# Interface mutations in a minibinder against a bacterial DUF4365 domain-containing protein

The target is a DUF4365 domain-containing protein from bacteria.

Target sequence: MMEVTDYSAELYVAGRFANAGWNVYFPHRDEGFDFIISKFVEGKGEIIRPVQVKGKYPTEGRSNTPVYGYVGKLSKTHLDMVLAMPYFSLHAPENPVFVAYCPLSIIKPHSRGHRCQPAMYKEECPVKRPAFKKFFDEEGLKLIESVKWGDTSKD

Starting binder sequence: GFRKVPQALLKEAMAIIGRIAYLQWLLNKWRHDNSRRGRETRRELRRDIREAKRQLEAVIARIRATQ

Backbone model:
């Protein structure tokens, strides 16, 4: 078993943000978020977003029910936050199949914490839900540069 | 507070993670080839995976040192 799995999801996501031009800041102590990102975007100024990473794995959940989207008890939430959800497969546990970048507006309360289900597992393969397609990978990374990130208004 | 992580170290870590995943996928692709070539290929892939994991640990240590 690879020792680096303790950090793989956070490091991968941090690397994706760095590759997209964001500065990444790690906390000295538990601040309720895994890290903070910032980027100067022309015409919009500096954008700052706290980030929490929640890795998803094919052994989570016993079915494809929409209710099973538990992401744990998020110790802190923020209007400008990103919940980054890398979805792993059984055959490449270090490299996610895709990453969802979720605003607070699609994170819902759950009896034991929070839930957010932009994708689900079918036969141990992660599959994007069509209504959430814009939050994935390059599309999602572009959306977090928007001043209206986290806006609940409909398109 | 929060301290900036050098972007180059984060990019390096991400690249190594991706290479490990690729090598593991190749190893699985060769899992049923019992010829001498198949066995030699898997041995080389396992060695490459071990080396990449050591490199990732080194990058993680460098990241920790900046914090």
């Amino acid at each position: 078993m690879m020792e680096v799995t303790d950090y793989s999801a956070e490091l991968y996501v941090a690397g994706r943000f760095a590759n997209a031009g964001w500065n990444v800041y790690f906390p000295h102590r538990d601040e309720g978020f895994d890290f903070i990102i910032s980027k100067f975007v022309e015409g919009k100024g500096e954008i700052i977003r706290p980030v929490q990473v929640k890795g998803k794995y094919p052994t989570e959940g016993r079915s494809n029910t929409p209710v099973y989207g538990y992401v744990g008890k998020l110790s802190k939430t923020h209007l400008d936050m990103v919940l980054a959800m890398p979805y792993f497969s059984l055959h490449a546990p270090e490299n996610p199949v895709f990453v969802a970048y979720c605003p607070l507006s699609i994170i819902k309360p759950h009896s034991r914490g929070h839930r957010c289900q932009p994708a689900m597992y079918k036969e141990e393969c992660p599959v994007k839900r069509p209504a959430f397609k814009k939050f994935f990978d390059e599309e999602g990374l572009k959306l977090i540069e928007s001043v209206k990130w986290g806006d609940t208004s409909k398109d | 507070g929060f301290r900036k992580v050098p972007q180059a170290l984060l990019k390096e870590a991400m690249a190594i993670i991706g290479r490990i995943a690729y090598l593991q996928w190749l190893l699985n692709k060769w899992r049923h080839d019992n010829s001498r070539r198949g066995r030699e290929t898997r041995r080389e892939l396992r060695r490459d995976i071990r080396e990449a994991k050591r490199q990732l640990e080194a990058v993680i240590a460098r990241i920790r040192a900046t914090q």

All structures and outcomes described here are computed, and none rests on a measurement.

## The helical periphery and C-terminal tail

The first mutant carries N28Y, in the binder's first helix, where Asn28 makes no steady contact with the target. The predicted effect on affinity is beneficial. Tyr28 packs against target His91, suggesting that the larger aromatic side chain reaches a loop that asparagine cannot. This mutant becomes the working design.

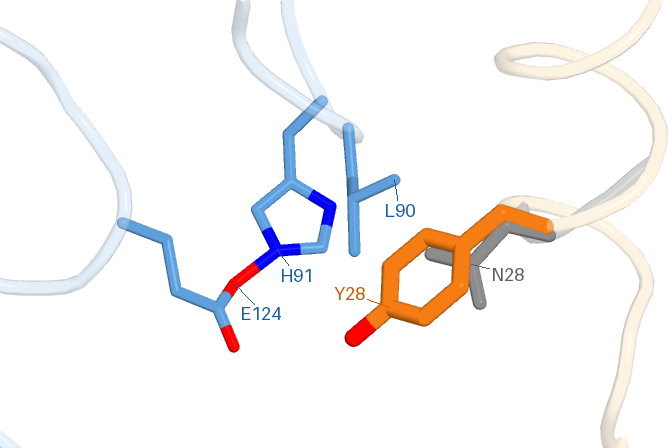
N28Y near target Leu90, His91 and Glu124, with the previous binder overlaid on the new pose, the old side chain in gray, the new one in orange and target residues in blue. In every panel, a dashed line is a polar contact in that particular model; the text follows the consensus of the predictions, so the two can differ.

I63L alters a residue of the binder's second helix that rests against target Phe26. The predicted outcome is a large loss of affinity. No reliable binding pose emerges, so contacts cannot be assigned to Leu63. The two side chains are isomers, which suggests that shape matters here beyond hydrophobicity alone.

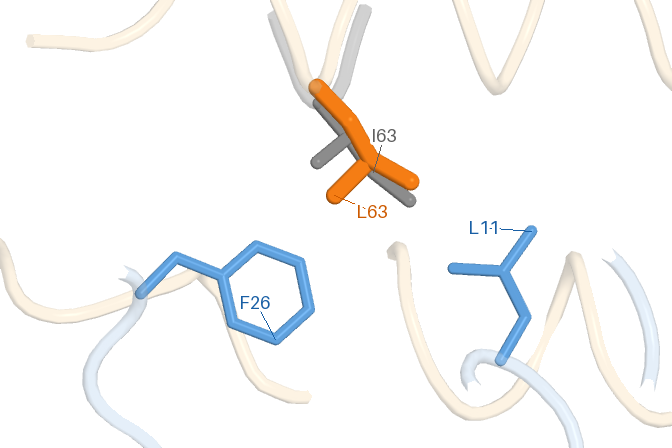
I63L beside target Leu11 and Phe26.

Y22W enlarges an aromatic residue of the first helix that has no persistent target contact. For this mutant, the computed affinity holds steady. Trp22 also finds no lasting partner, which probably explains the neutral result, and the working design keeps Tyr22.

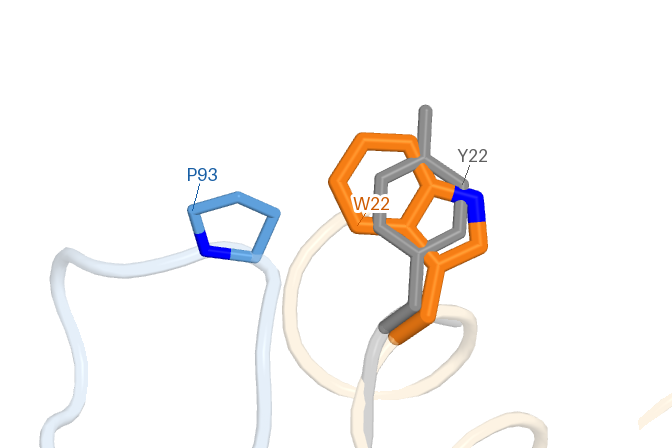
Y22W with target Pro93.

Q67S shortens the binder's C-terminal residue, which only grazes target Phe26 and His28. In the model, the mutant looks like neither a better nor a worse binder than the working design. Ser67 stays in marginal contact with His28, so little appears to be at stake in the exchange. Gln67 is retained.

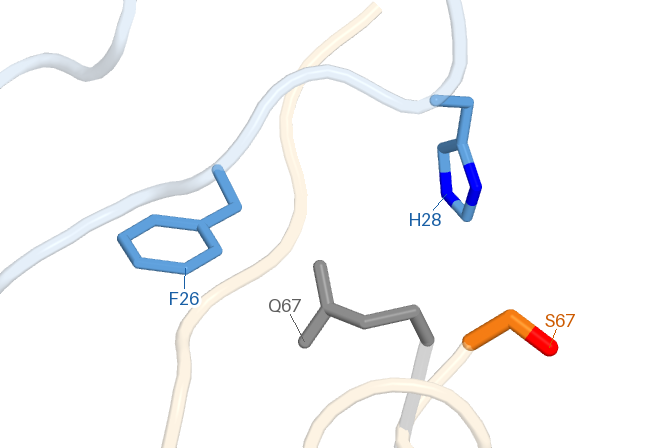
Q67S near target Phe26 and His28.

## The face of the first helix

K11E reverses the charge of binder Lys11, which lies against Ala18 and Asn19 in a target helix. The mutation is predicted to be a major setback. Glu11 merely brushes Asn19, and binder Met14 loses its own contact with that residue. The long aliphatic stem of lysine may provide packing that glutamate cannot, although the charge could also matter.

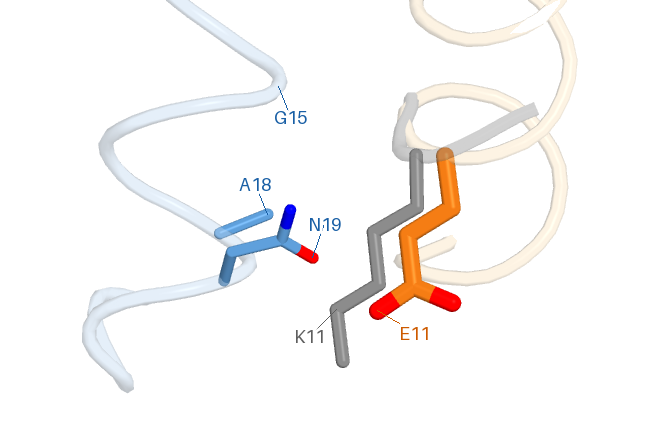
K11E opposite target Gly15, Ala18 and Asn19.

M14W replaces a binder methionine that spans target Tyr12, Gly15, Arg16 and Asn19. The expected effect on affinity is detrimental. Trp14 touches the same residues, so the contacts alone do not explain the result. A flexible chain may simply fit the helix surface around Gly15 better than a rigid indole.

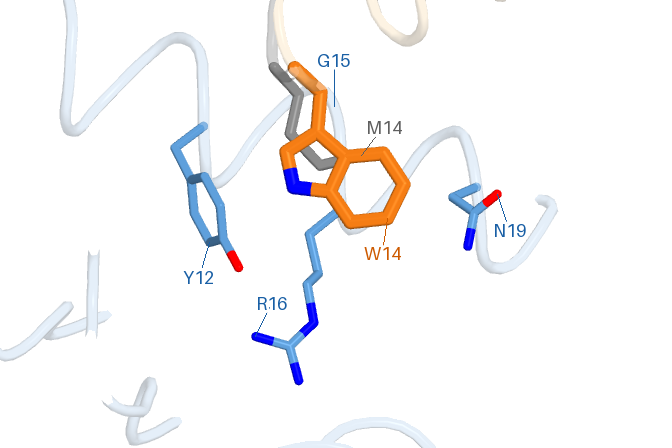
M14W with target Tyr12, Gly15, Arg16 and Asn19.

K11H puts an imidazole in place of the binder lysine that contacts target Ala18 and Asn19. The prediction is a severe loss of affinity. The mutant cannot be placed on the target with confidence. Since histidine and glutamate both fare badly, an added negative charge cannot be the whole explanation, and the position probably depends on the reach of lysine, its positive charge, or both.

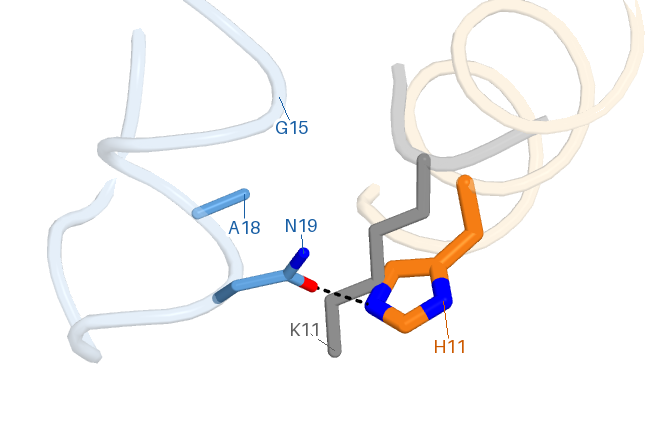
K11H opposite target Gly15, Ala18 and Asn19.

Q7Y+M14I changes two binder residues. Gln7 packs against target Ala18 and hydrogen-bonds to the backbone of target Trp22, while Met14 covers target Tyr12, Gly15, Arg16 and Asn19. For this mutant, the modelled affinity declines sharply, and no dependable pose is obtained. Tyrosine may be unable to reproduce the glutamine hydrogen bond, and β-branched isoleucine may fit less well than methionine, but the two effects cannot be separated.

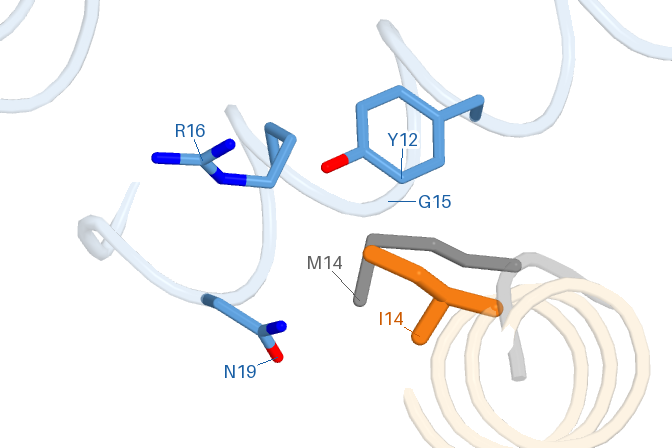
The M14I mutation of Q7Y+M14I, with target Tyr12, Gly15, Arg16 and Asn19.

W25H reduces the size of the binder ring that lies on target loop residues His91 and Ala92. It is likely a setback for predicted binding. His25 makes only glancing contact with His91, and binder Met14 no longer meets target Asn19. The smaller, more polar ring presumably covers too little of the loop.

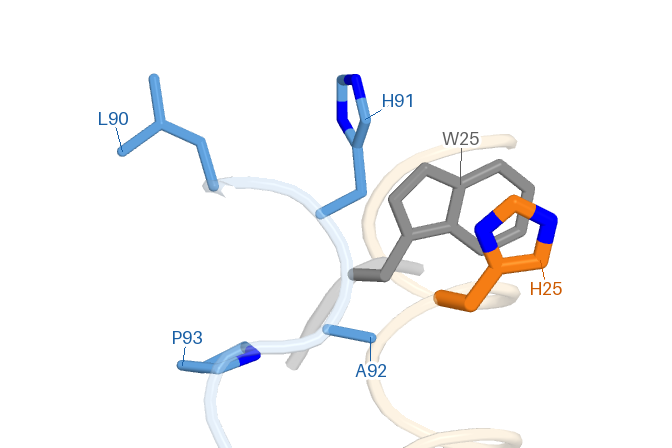
W25H beside target Leu90, His91, Ala92 and Pro93.

L10M affects binder Leu10, which sits against Ala14 and Ala18 of the target helix and Val24 of a target strand. The computed effect on affinity is strongly detrimental. The pose is too uncertain for new contacts to be read. One possibility is that the longer methionine does not fit the space between helix and strand. The working design still carries only N28Y.

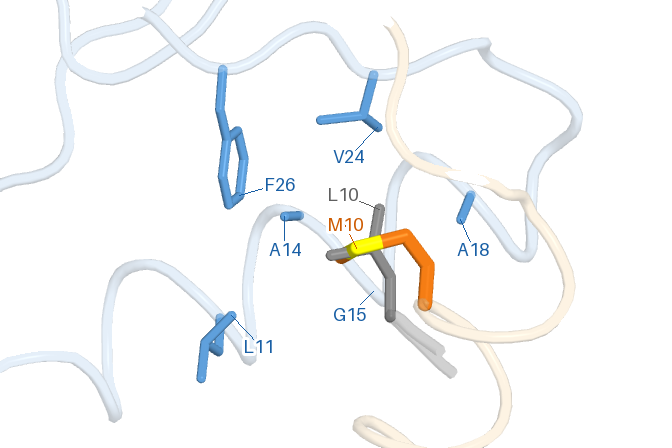
L10M among target Leu11, Ala14, Gly15, Ala18, Val24 and Phe26.

## The second helix, paired strand and interface rim

I60L moves the branch point of a second-helix residue that contacts target Tyr7 and Leu11. The predicted outcome is a loss of affinity. Leu60 keeps both partners, while binder Met14 loses contact with target Asn19. This could reflect a small shift in how the binder sits, but the local contacts offer no clear cause.

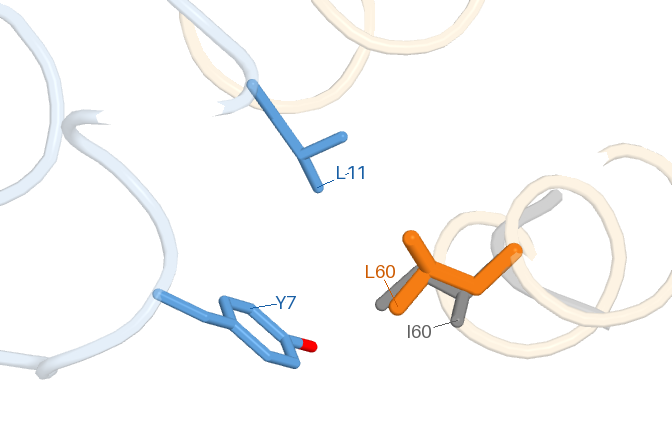
I60L with target Tyr7 and Leu11.

R3Y lies in the binder's short N-terminal strand, where Arg3 forms a backbone-to-backbone hydrogen bond with target Phe26 and leans on target His28. For this mutant, the predicted affinity improves. Tyr3 preserves the hydrogen bond and packs across target Phe26, Pro27 and His28. A flat aromatic side chain plausibly suits this run of ring-bearing residues better than a flexible, charged one. R3Y joins N28Y in the working design.

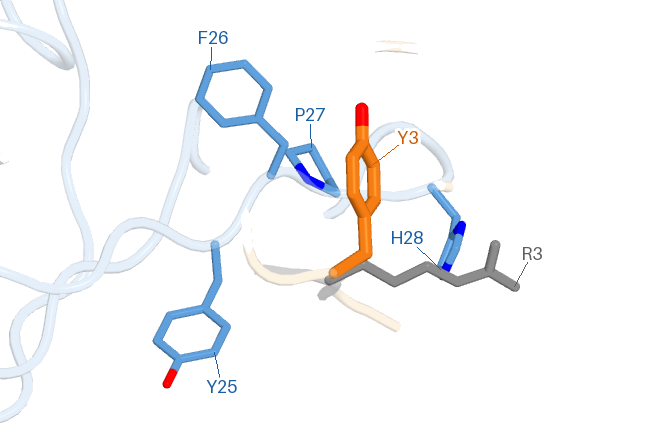
R3Y alongside target Tyr25, Phe26, Pro27 and His28.

Q7H+Y22L replaces binder Gln7, which contacts target Ala18 and the backbone of target Trp22, together with binder Tyr22, which has no steady partner. The modelled mutant looks like a worse binder than the working design. His7 keeps both the packing and the hydrogen bond, and Leu22 forms no stable contact. Elsewhere, binder Lys4 loses its hydrogen bond to target Asn23, and binder Lys11 and Met14 part from target Ala18 and Asn19, respectively. Histidine may hold its contacts at a cost to its neighbours, although a contribution from Y22L cannot be excluded.

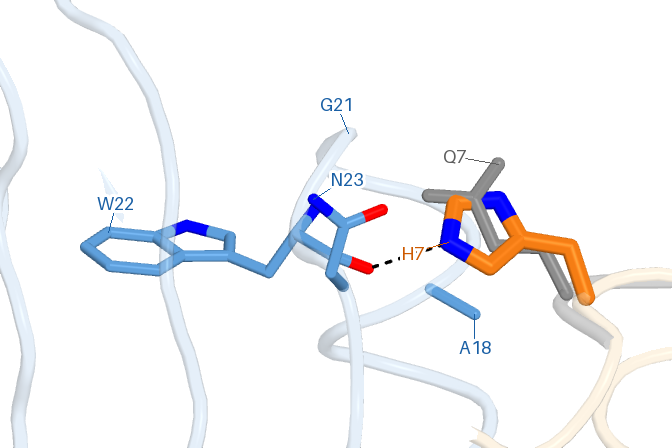
The Q7H mutation of Q7H+Y22L, with target Ala18, Gly21, Trp22 and Asn23.

A21T adds bulk and a hydroxyl group where binder Ala21, in the first helix, meets target Asn95. The mutation is expected to be a setback. Thr21 contacts target Glu94 in place of Asn95. The close approach to this loop may favor a small side chain, and threonine is also less suited to a helix than alanine.

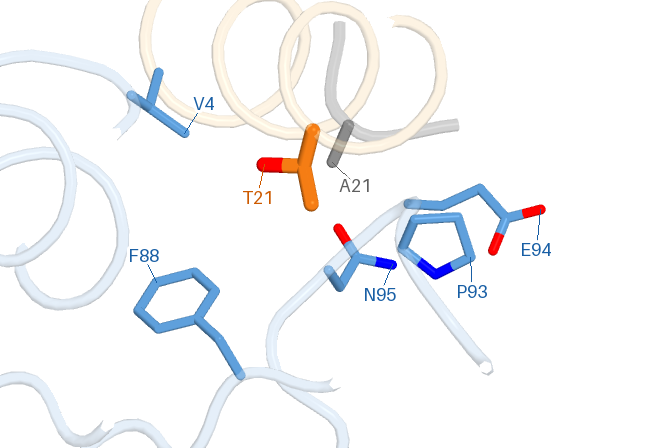
A21T among target Val4, Phe88, Pro93, Glu94 and Asn95.

## The hydrophobic centre and the target His91 loop

I63F introduces an aromatic ring where binder Ile63 meets target Phe26. The predicted effect on affinity is highly detrimental, and the model yields no trustworthy bound arrangement. Taken with I63L, this suggests that the compact, β-branched shape of isoleucine is important, either for meeting Phe26 or for packing within the binder.

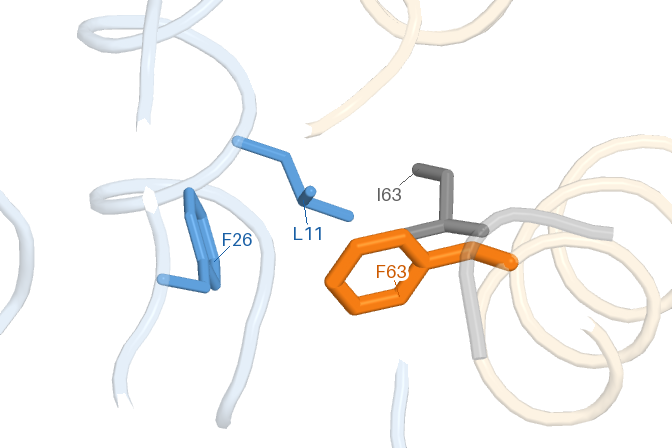
I63F beside target Leu11 and Phe26.

L10V+I60W shrinks binder Leu10, which contacts target Ala14, Ala18 and Val24, and enlarges binder Ile60, which contacts target Tyr7 and Leu11. The predicted outcome is a gain of affinity. Val10 lies against target Ala14 and Gly15, while Trp60 keeps Tyr7 and Leu11 and extends to target Phe26. Further away, binder Trp25 gains contact with target Pro93 and binder Gln67 hydrogen-bonds to target His28, although the bond between binder Lys4 and target Asn23 is lost.

The indole may bridge the target's helix and strand in a way that neither isoleucine nor leucine can, with the smaller valine allowing the binder to settle around it. Neither mutation is tested alone, so the gain belongs to the pair. Both enter the working design.

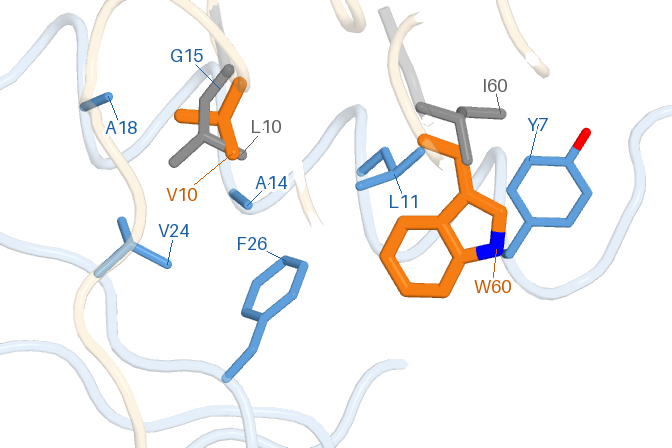
L10V+I60W with target Tyr7, Leu11, Ala14, Gly15, Ala18, Val24 and Phe26.

W25A removes the binder indole that now covers target His91, Ala92 and Pro93. For this mutant, the computed affinity declines. Ala25 scarcely reaches His91, and binder Tyr22 loses a contact with target Pro93 that is present in the working design. As with W25H, the result suggests that this loop calls for a broad side chain, and Trp25 is kept.

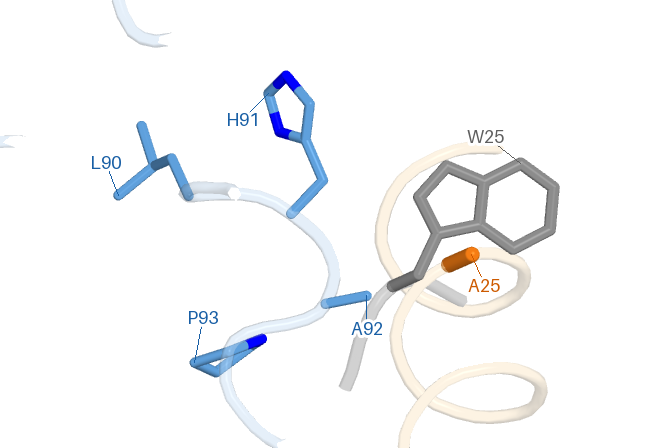
W25A beside target Leu90, His91, Ala92 and Pro93.

## The interface as a whole

The best design overall is R3Y+L10V+N28Y+I60W. It has a confidently modelled interface and is predicted to bind far better than the starting binder.

Final binder sequence: GFYKVPQALVKEAMAIIGRIAYLQWLLYKWRHDNSRRGRETRRELRRDIREAKRQLEAVWARIRATQ

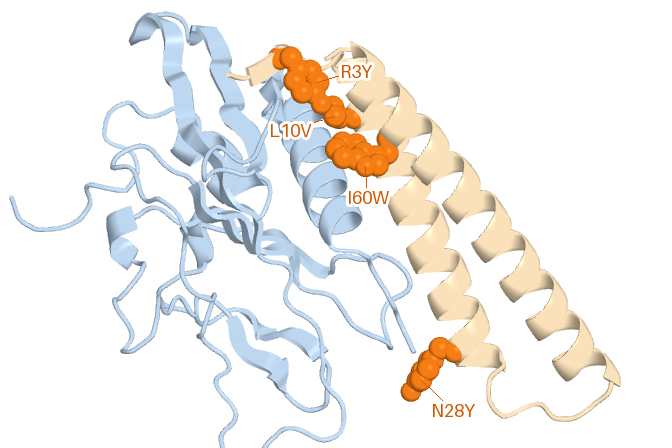
The whole final complex, with the target in pale blue, the binder in pale orange and the side chains that differ from the start as orange spheres.

The predictions favor a binder whose N-terminal segment pairs with the target backbone at Val24, Phe26 and His28 and carries aromatic side chains. Binder Phe2, which is not varied, lies in a broad patch that includes target Tyr25, Phe35 and Ile36, and tyrosine is preferred to arginine at binder position 3.

Over the hydrophobic surface formed by target Tyr7, Leu11, Ala14 and Phe26, the favored binder residues are Ile63 and the combination of Val10 with Trp60. Shape appears critical here, because even conservative changes (methionine at 10, or leucine at 60 or 63) lower the predicted affinity, as does phenylalanine at 63.

Along the target helix, the predictions favor the long, flexible binder residues Gln7, Lys11 and Met14. Glutamate or histidine at 11 and tryptophan at 14 are best avoided, whereas the evidence for keeping Gln7 comes only from double mutants. Against the target loop from His91 to Asn95, they favor a small Ala21 and the large aromatic Trp25 and Tyr28 on the binder, and disfavor threonine at 21 and histidine or alanine at 25. Binder positions 22 and 67 tolerate the single mutations tried, although both engage the target more closely in the final design and may be less permissive there.